# Nanobody design against a DUF2513 domain-containing protein

Target, a DUF2513 domain-containing protein: MKFNPEIARDILLDIEELHQHPESFVFSTSEKFNRAKKYDIDSISYHCDKLAEAGYIKWEPQYASDVLYIGFIGGITYDGHQFLETVRSEKIWRETKARTKKLGVVTINILSQIASNIISEMINGPK

Starting nanobody (VHH): QVQLQESGGGSVQPGGSLTLSCAASGYTFRIVASGWFRQAPGKENEGVAAILADDGSTTYADSVKGRFTISRDNAKDTVYLRMNSLKPEDTAIYYCASFVRRSSTRGPLPYWGQGTQVTVSS

Predicted complex (target, then binder):
Amino acid sequence: MKFNPEIARDILLDIEELHQHPESFVFSTSEKFNRAKKYDIDSISYHCDKLAEAGYIKWEPQYASDVLYIGFIGGITYDGHQFLETVRSEKIWRETKARTKKLGVVTINILSQIASNIISEMINGPK
Amino acid sequence: QVQLQESGGGSVQPGGSLTLSCAASGYTFRIVASGWFRQAPGKENEGVAAILADDGSTTYADSVKGRFTISRDNAKDTVYLRMNSLKPEDTAIYYCASFVRRSSTRGPLPYWGQGTQVTVSS
């Protein structure tokens, strides 16, 4: 399954709104999400895995065989909040996607790097 | 701590019905999700059904959808699995599970019953 930056960002925005610290956000279908309810559960599970590998969310999936049975999200991490703030702005997000599209390969690390560069350009001007 | 006790297993003919029960005791107010898993000989655990405590929403494996119903009686702290139209491939040990909220820094902890055998044979 290809990584989709829109799904990852939608999940983070939803977790920010739906997660009630210190409780886990609990789901078994996409219907528990707001923005992410439009994606299938396999896509949500995959992107939660990638966000957790990046250290952006606390994620404790319960699988039965190869299928997500129940998902527990313990919240957004410090690094996850930093990333979300860089990509929250529609202007920065649109520019981030445009630059990553030119590269043809998208990872969370590349997204983070590009979004940070765009913010630096806005503060300091183009280099 | 949460303790789980399953009951209701047994043998039935194809097309028959059984209802499994899972009675919870202890810190049951901390249960955030409950469900049923099954394991047939030589197979991995399969999630059968789940029910969420916060909104009562349910999920079923495709293999049992339309035949099985999970429900919860909050007054008795008991979760049920009503199994209709049973097939030989439903033969397995059925385990109930409860996922219990822990401290604020960790996700829910699973607790398991000891399992109850369901056998469907002609």

Numbering is sequential along each chain, not by an antibody scheme. The site centers on target strands carrying Val26, Phe27, Tyr69, Ile70 and Phe72. Around this hydrophobic patch lie the target's Pro22–Ser24 loop, polar strand residues Ser28, Glu60 and Gln62, and Lys32 on a helix. The starting binder meets the site with all three CDRs and part of its framework.

Every structure and every effect on binding described here comes from computation, not experiment.

## Trial 1: D54E, D55S

Carrying D54E and D55S, the modelled complex appears far less stable than the starting one. In CDR2, Asp54 originally forms a salt bridge with target Lys32, which Asp55 only grazes. The mutations lengthen one acid and remove the other, but yield no reliable pose to show which matters. The start remains the running best.

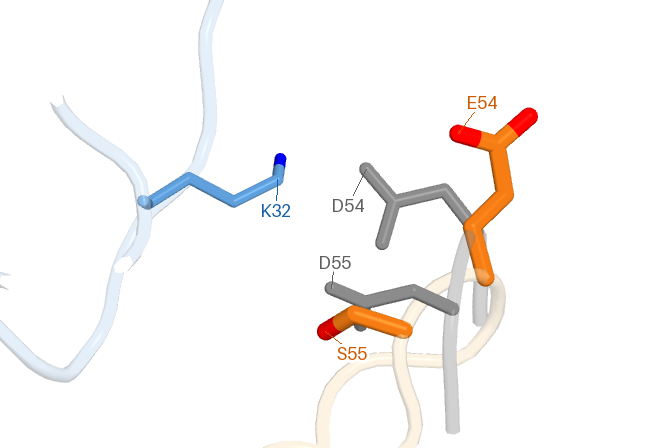
D54E and D55S beside target Lys32, with old side chains gray, new ones orange and target residues blue. The close-ups each come from a single predicted structure, whose polar contacts are dashed; a bond that most other predictions lack is treated as absent in the text.

## Trial 2: G35I, A50T, G107L

Together, G35I, A50T and G107L are predicted to disfavor binding and are dropped. Ile35 in CDR1 packs against target Tyr69 and Ile70, where glycine made little contact, while Thr50 in CDR2 keeps Ile70 but loses Tyr69. In CDR3, Leu107 gives up glycine's backbone hydrogen bond to target Glu60. Framework hydrogen bonds from Trp36 and Asn45 also go, suggesting that the added bulk shifts the binder.

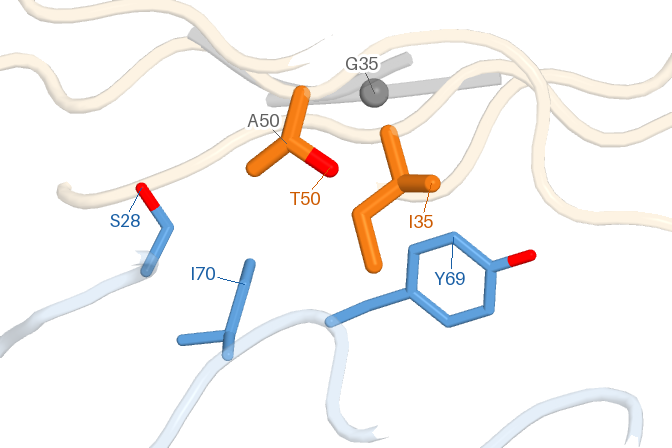
A50T and G35I with target Ser28, Tyr69 and Ile70.

## Trial 3: F99Y, S104V

F99Y and S104V are expected to make a tighter binder, and both enter the running best. In CDR3, Tyr99 retains phenylalanine's contacts with target Gln62, Tyr69, Ile70 and Phe72. Val104 rests against target Pro22, which serine scarcely reached. That nonpolar contact may explain the gain, but neither mutation is tested alone.

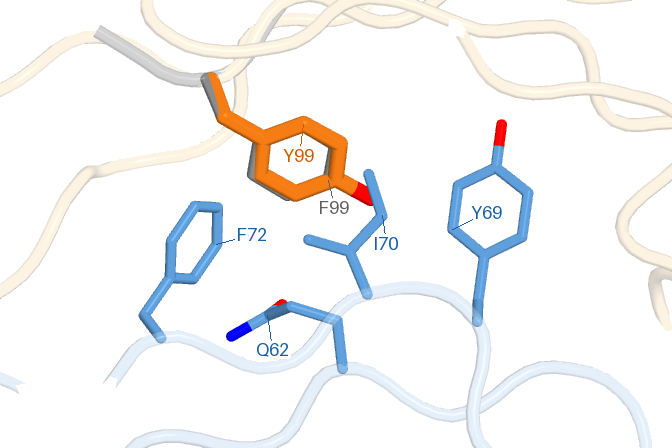
F99Y among target Gln62, Tyr69, Ile70 and Phe72.

## Trial 4: L52I, Y99M

Following L52I and Y99M, predicted affinity falls far below that of the running best, which stands. Leu52 in CDR2 lies against target Val26, Phe27 and Lys32. Isoleucine branches closer to the backbone, while methionine removes the ring at binder position 99. Either could spoil the fit, though no dependable structure emerges to check.

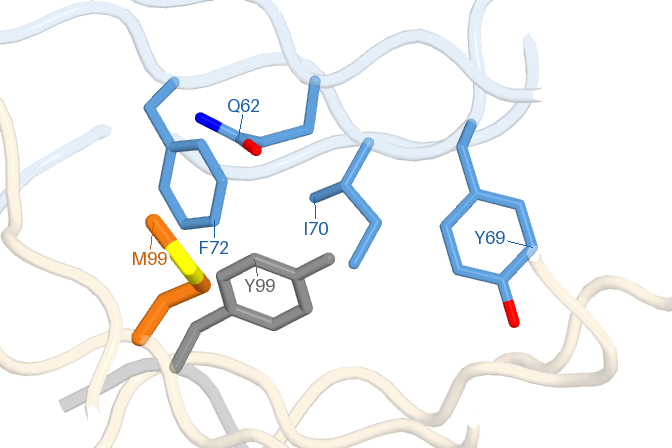
Y99M with target Gln62, Tyr69, Ile70 and Phe72.

## Trial 5: G35V, T59Q, G107N

With G35V, T59Q and G107N, the modelled complex appears less stable than the running best, so none is kept. Binder Val35 reaches target Ile70, Gln59 trades packing for a hydrogen bond to target Ser28, and Asn107 bonds to target Ser24 and Glu60. However, the same framework hydrogen bonds disappear as in trial 2. Both trials replace binder Gly35 and Gly107, so at least one may need to stay small.

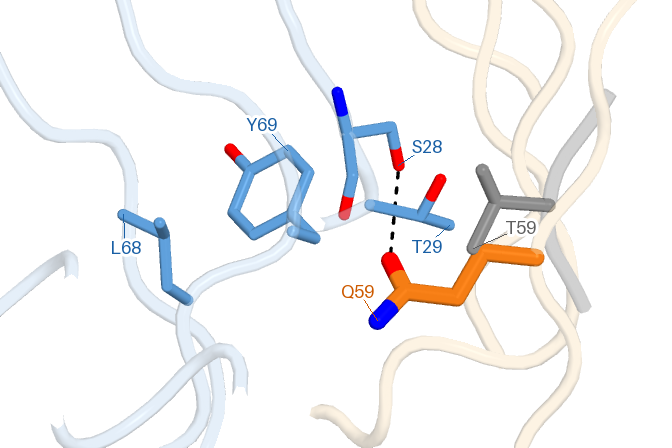
T59Q near target Ser28, Thr29, Leu68 and Tyr69.

## Trial 6: Y99Q, G107E

Y99Q and G107E in CDR3 are predicted to strongly disfavor binding and are discarded. The variant cannot be placed with confidence. Glutamine removes a ring from the hydrophobic patch, and glutamate may be repelled by target Glu60, the backbone hydrogen-bond partner of binder Gly107.

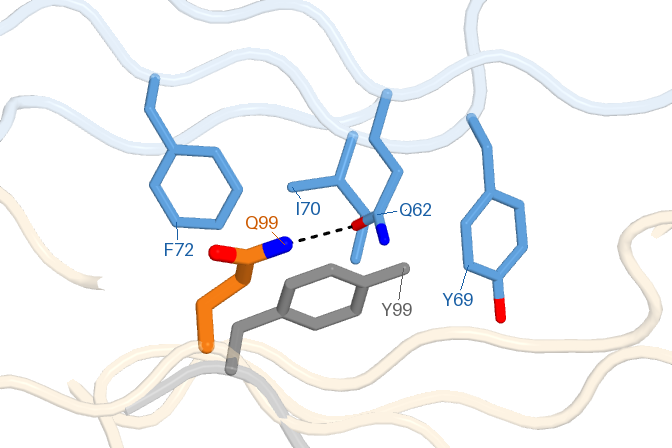
Y99Q with target Gln62, Tyr69, Ile70 and Phe72.

## Trial 7: V32Y, T59S

V32Y and T59S are expected to tighten binding, and both join the running best. In CDR1, Val32 touched target Val26 and Phe72. Tyr32 keeps Phe72, packs against target Ser24, and hydrogen-bonds to the Ser24 backbone and target Glu23. A ring tipped with a hydroxyl plausibly suits this boundary between nonpolar and polar surface.

In CDR2, Ser59 exchanges threonine's packing against target Ser28 and Thr29 for a hydrogen bond to Ser28. Binder Arg30 also gains a salt bridge with target Glu23. The mutations' shares of the gain cannot be separated.

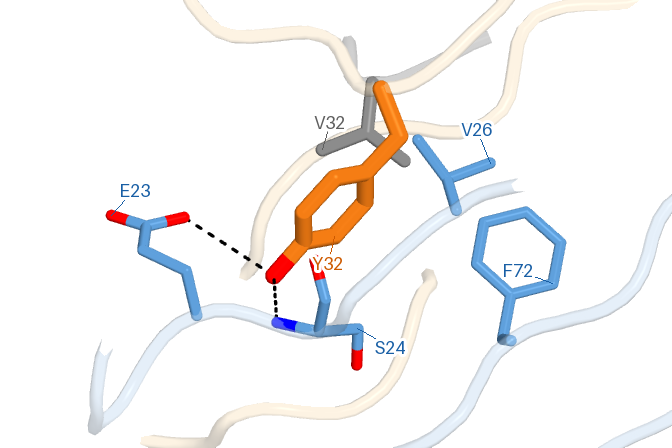
V32Y beside target Glu23, Ser24, Val26 and Phe72.

## Trial 8: D55S, S59T, P108E

After D55S, S59T and P108E, computed affinity drops sharply, with no trustworthy pose. The running best therefore keeps Asp55 against target Lys32, Ser59 bonded to target Ser28, and Pro108 against target Glu60 and Phe72. Threonine was tolerated at position 59 earlier, so likelier causes are losing an acid near Lys32 or adding one near Glu60.

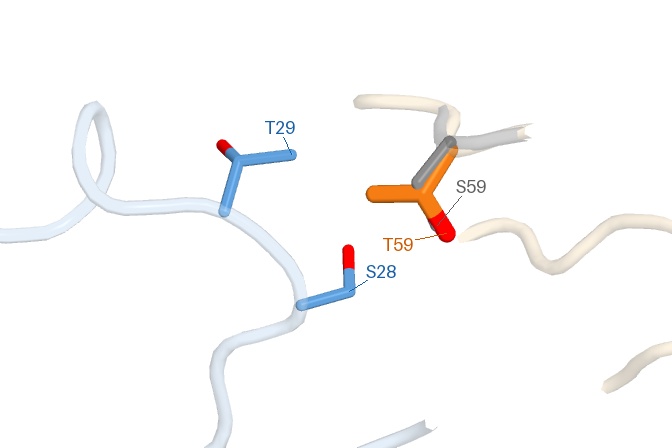
S59T, laid onto the earlier design's pose, with target Ser28 and Thr29.

## Trial 9: Y99F, P108S

Carrying Y99F and P108S, the modelled complex appears much less stable than the running best, and the pair is dropped. Its geometry is uncertain. Because the starting binder accommodates Phe99, suspicion falls on losing Pro108, whose rigid ring may shape CDR3 while covering target Phe72.

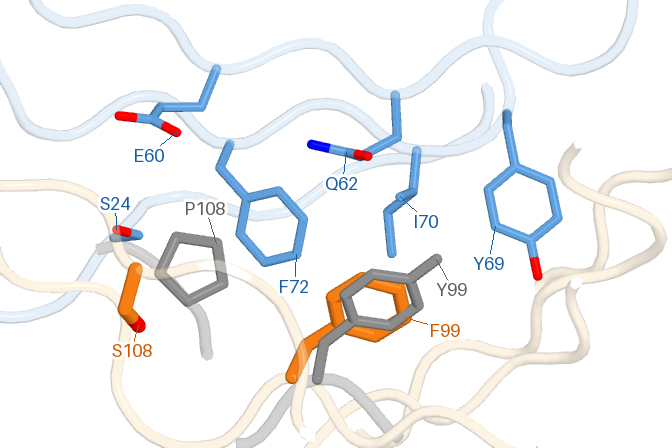
Y99F and P108S with target Ser24, Glu60, Gln62, Tyr69, Ile70 and Phe72.

## Trial 10: Y99W, R106Q

Y99W and R106Q in CDR3 are computed to heavily disfavor binding, leaving the running best unchanged. Binder Arg106 touches target Pro22 and makes a backbone hydrogen bond with target Ser24, but sits near the like charge of target Lys58. Glutamine should ease that repulsion, so tryptophan may be too bulky. Without a credible pose, this remains a guess.

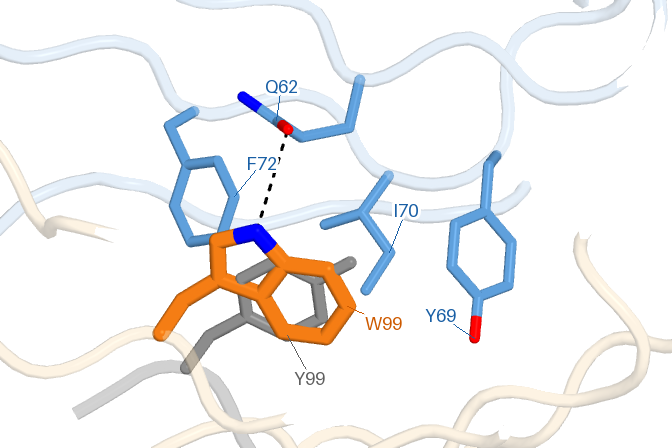
Y99W among target Gln62, Tyr69, Ile70 and Phe72.

## Trial 11: L52I, Y99S

L52I and Y99S are expected to make a far looser binder than the running best, and neither is kept. No clear binding mode emerges. Serine is probably too small to cover the patch under binder Tyr99, while isoleucine may fit differently against target Val26 and Phe27. As in trial 4, the cost of L52I itself is unknown.

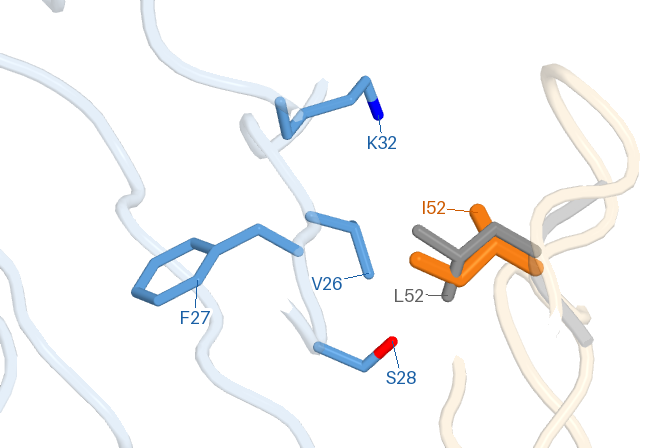
L52I beside target Val26, Phe27, Ser28 and Lys32.

## Trial 12: L52F, T58I, Y99N

Following L52F, T58I and Y99N, predicted affinity decreases greatly, and the running best stands. In CDR2, phenylalanine enlarges an already packed side chain, while isoleucine replaces a threonine that only brushes target Thr29. Binder Asn99 removes the aromatic ring. Crowding and lost packing are both plausible, but the placement is too uncertain to tell.

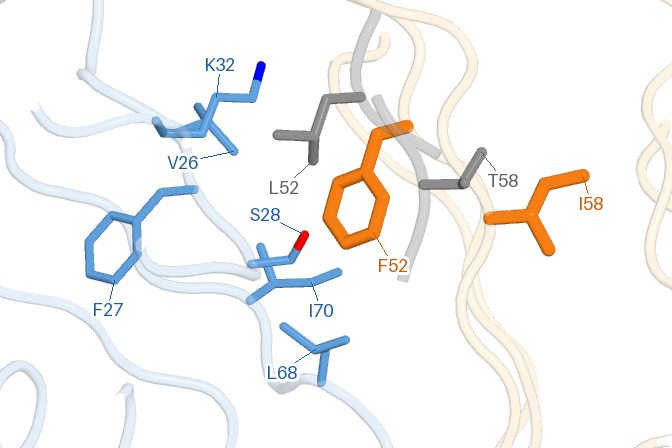
L52F and T58I with target Val26, Phe27, Ser28, Lys32, Leu68 and Ile70.

## Trial 13: D54E, T105G, R106N

With D54E, T105G and R106N, the modelled complex appears more stable and becomes the running best. Binder Asn106 sheds arginine's charge near target Lys58 and retains the backbone bond with target Ser24. It also hydrogen-bonds to the backbone of target Pro22 and Gly74, packing against both and Glu23. A short, neutral amide seems well suited to this exposed backbone.

Binder Glu54 preserves the salt bridge with target Lys32, and position 105 makes no lasting contact before or after. Binder Tyr32 gains packing against target Val26, while Asp55 loses its packing against Lys32. The contacts point toward R106N, although it is not isolated.

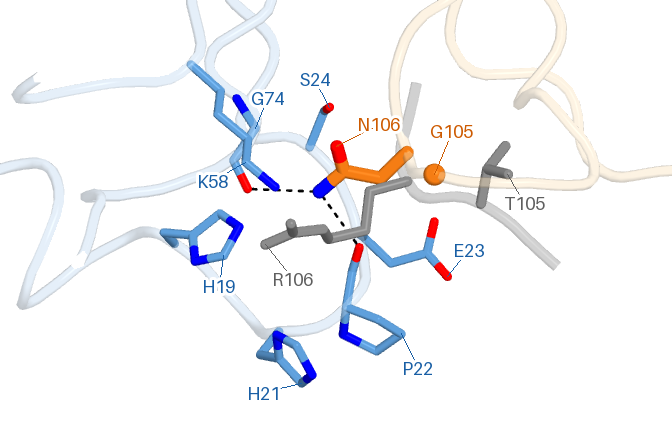
R106N and T105G near target Pro22, Glu23, Ser24, Lys58 and Gly74.

## Trial 14: P108S, P110R

P108S and P110R are predicted to strongly disfavor binding and are set aside. Binder Pro108 sits against target Glu60 and Phe72, whereas Pro110 hardly reaches target Gln62. No reliable pose results, but replacing both prolines could cost packing and loosen CDR3.

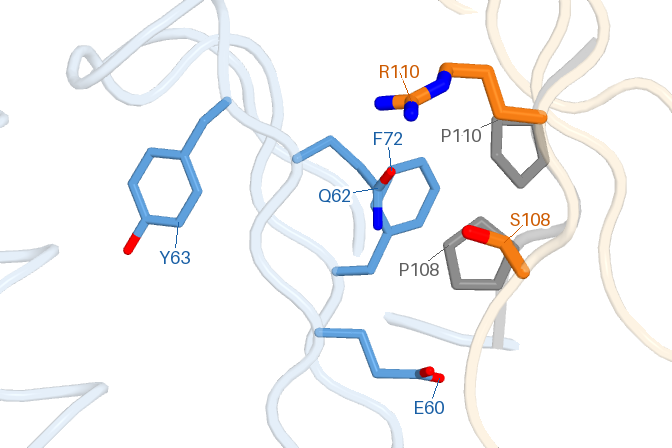
P108S and P110R, laid onto the earlier design's pose, with target Glu60, Gln62, Tyr63 and Phe72.

## Trial 15: S59D, Y99E

S59D and Y99E are expected to loosen binding greatly, so the running best stays. The variant finds no convincing placement. Aspartate replaces the hydroxyl bonded to target Ser28, and glutamate would put a charge against target Tyr69, Ile70 and Phe72, where shedding its water is probably costly.

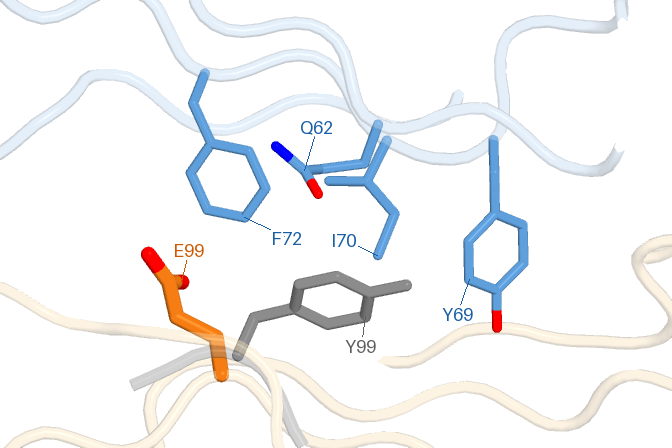
Y99E, laid onto the earlier design's pose, with target Gln62, Tyr69, Ile70 and Phe72.

## Trial 16: Y32V, Y99F

After the reversions Y32V and Y99F, computed affinity falls steeply, so both tyrosines stay. Binder Phe99 keeps tyrosine's partners, but Val32 holds only target Val26, losing Ser24 and Phe72. Binder Asn106 also loses its hydrogen bonds with target Pro22 and Ser24 and its packing against Glu23. Tyr32 may therefore help seat CDR3, though a role for the Tyr99 hydroxyl is not excluded.

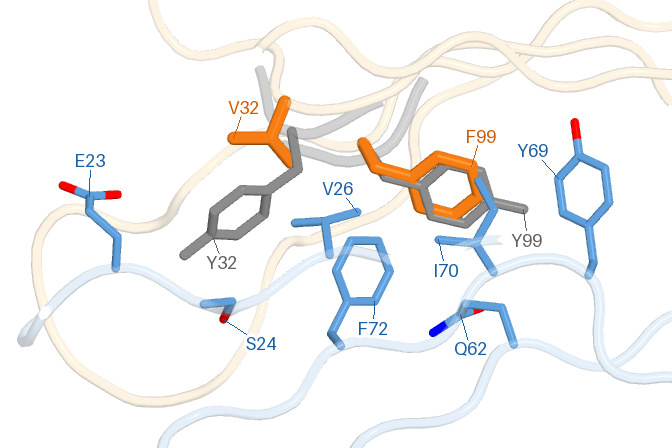
Y99F and Y32V with target Glu23, Ser24, Val26, Gln62, Tyr69, Ile70 and Phe72.

## Trial 17: Y32E, Y99S, P110K

Carrying Y32E, Y99S and P110K, the modelled complex appears far less stable than the running best, which is retained. No dependable pose is available. The binder loses both tyrosine rings that meet target Phe72, its Glu32 may repel target Glu23, and Lys110 may make CDR3 more flexible.

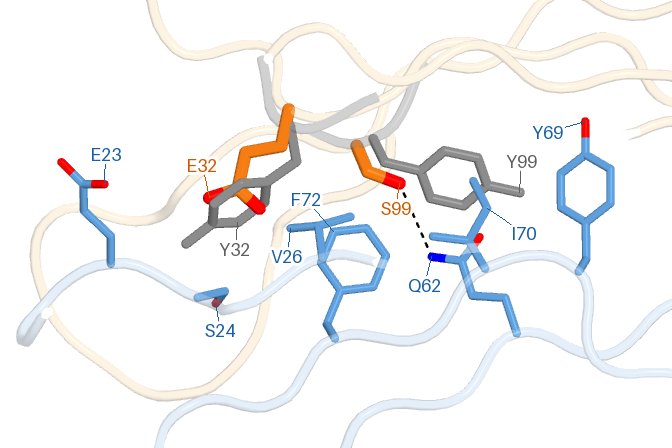
Y32E and Y99S with target Glu23, Ser24, Val26, Gln62, Tyr69, Ile70 and Phe72.

## Trial 18: G35D, N106T

G35D and N106T are predicted to heavily disfavor binding and are not kept. Binder Asp35 and Ser59 gain hydrogen bonds and packing with target Tyr69, but framework Trp36 and Phe37 lose their hold on it. Binder Thr106 still touches target Pro22 and Gly74, without asparagine's hydrogen bonds. The new contacts apparently fail to compensate for those displaced.

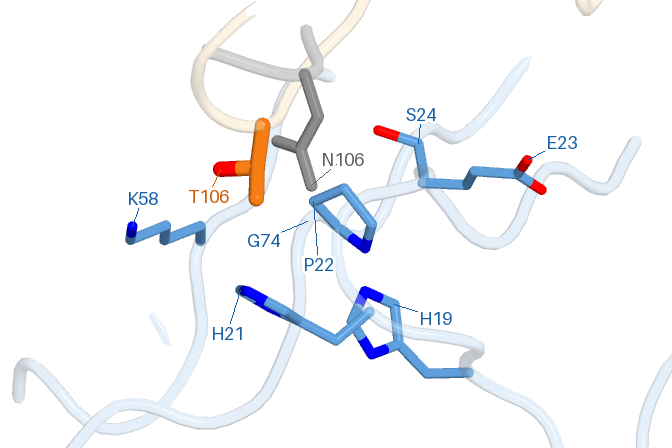
N106T near target Pro22, Glu23, Ser24, Lys58 and Gly74.

## Final design

The overall best comes from trial 13 and is predicted to bind far better than the start, with a confidently modelled interface. It carries V32Y, D54E, T59S, F99Y, S104V, T105G and R106N.

Final sequence: QVQLQESGGGSVQPGGSLTLSCAASGYTFRIYASGWFRQAPGKENEGVAAILAEDGSTSYADSVKGRFTISRDNAKDTVYLRMNSLKPEDTAIYYCASYVRRSVGNGPLPYWGQGTQVTVSS

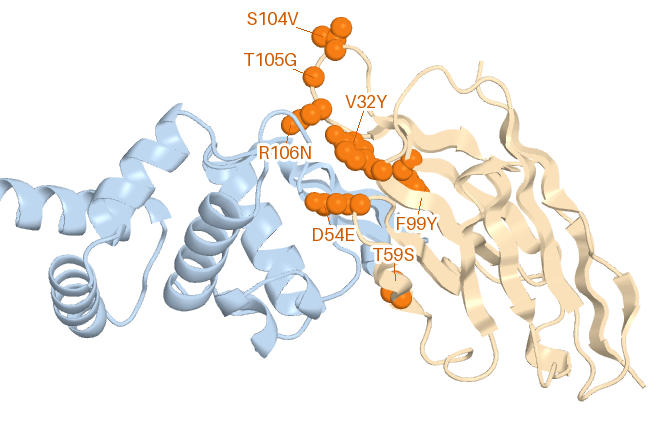
The whole final complex, with the target pale blue, the binder pale orange and side chains that differ from the start as orange spheres.

## What this target wants from a binder

Mutations always come in groups here, so preferences at single positions are inferences. Over the target's hydrophobic strands, the predictions favor tyrosines at binder positions 32 and 99, supported by Leu52 and Pro108. Along the target's Pro22–Ser24 loop, they favor hydrogen bonds from Tyr32 and a short amide at 106, perhaps helped by nonpolar Val104.

At the edges, the favored binder offers acids at 54 and 55 to target Lys32, a small hydroxyl at 59 to target Ser28, Arg30 and Arg101 to target Glu23, and Arg102 to target Glu60. Its framework Trp36 and Phe37 hold target Tyr69.

The predictions argue against nonaromatic residues or tryptophan at binder position 99, replacing Pro108 or Asp55, and adding acids near target Glu23 or Glu60. They also favor keeping binder Gly35 and Gly107, since contacts gained by larger side chains there come with lost framework contacts.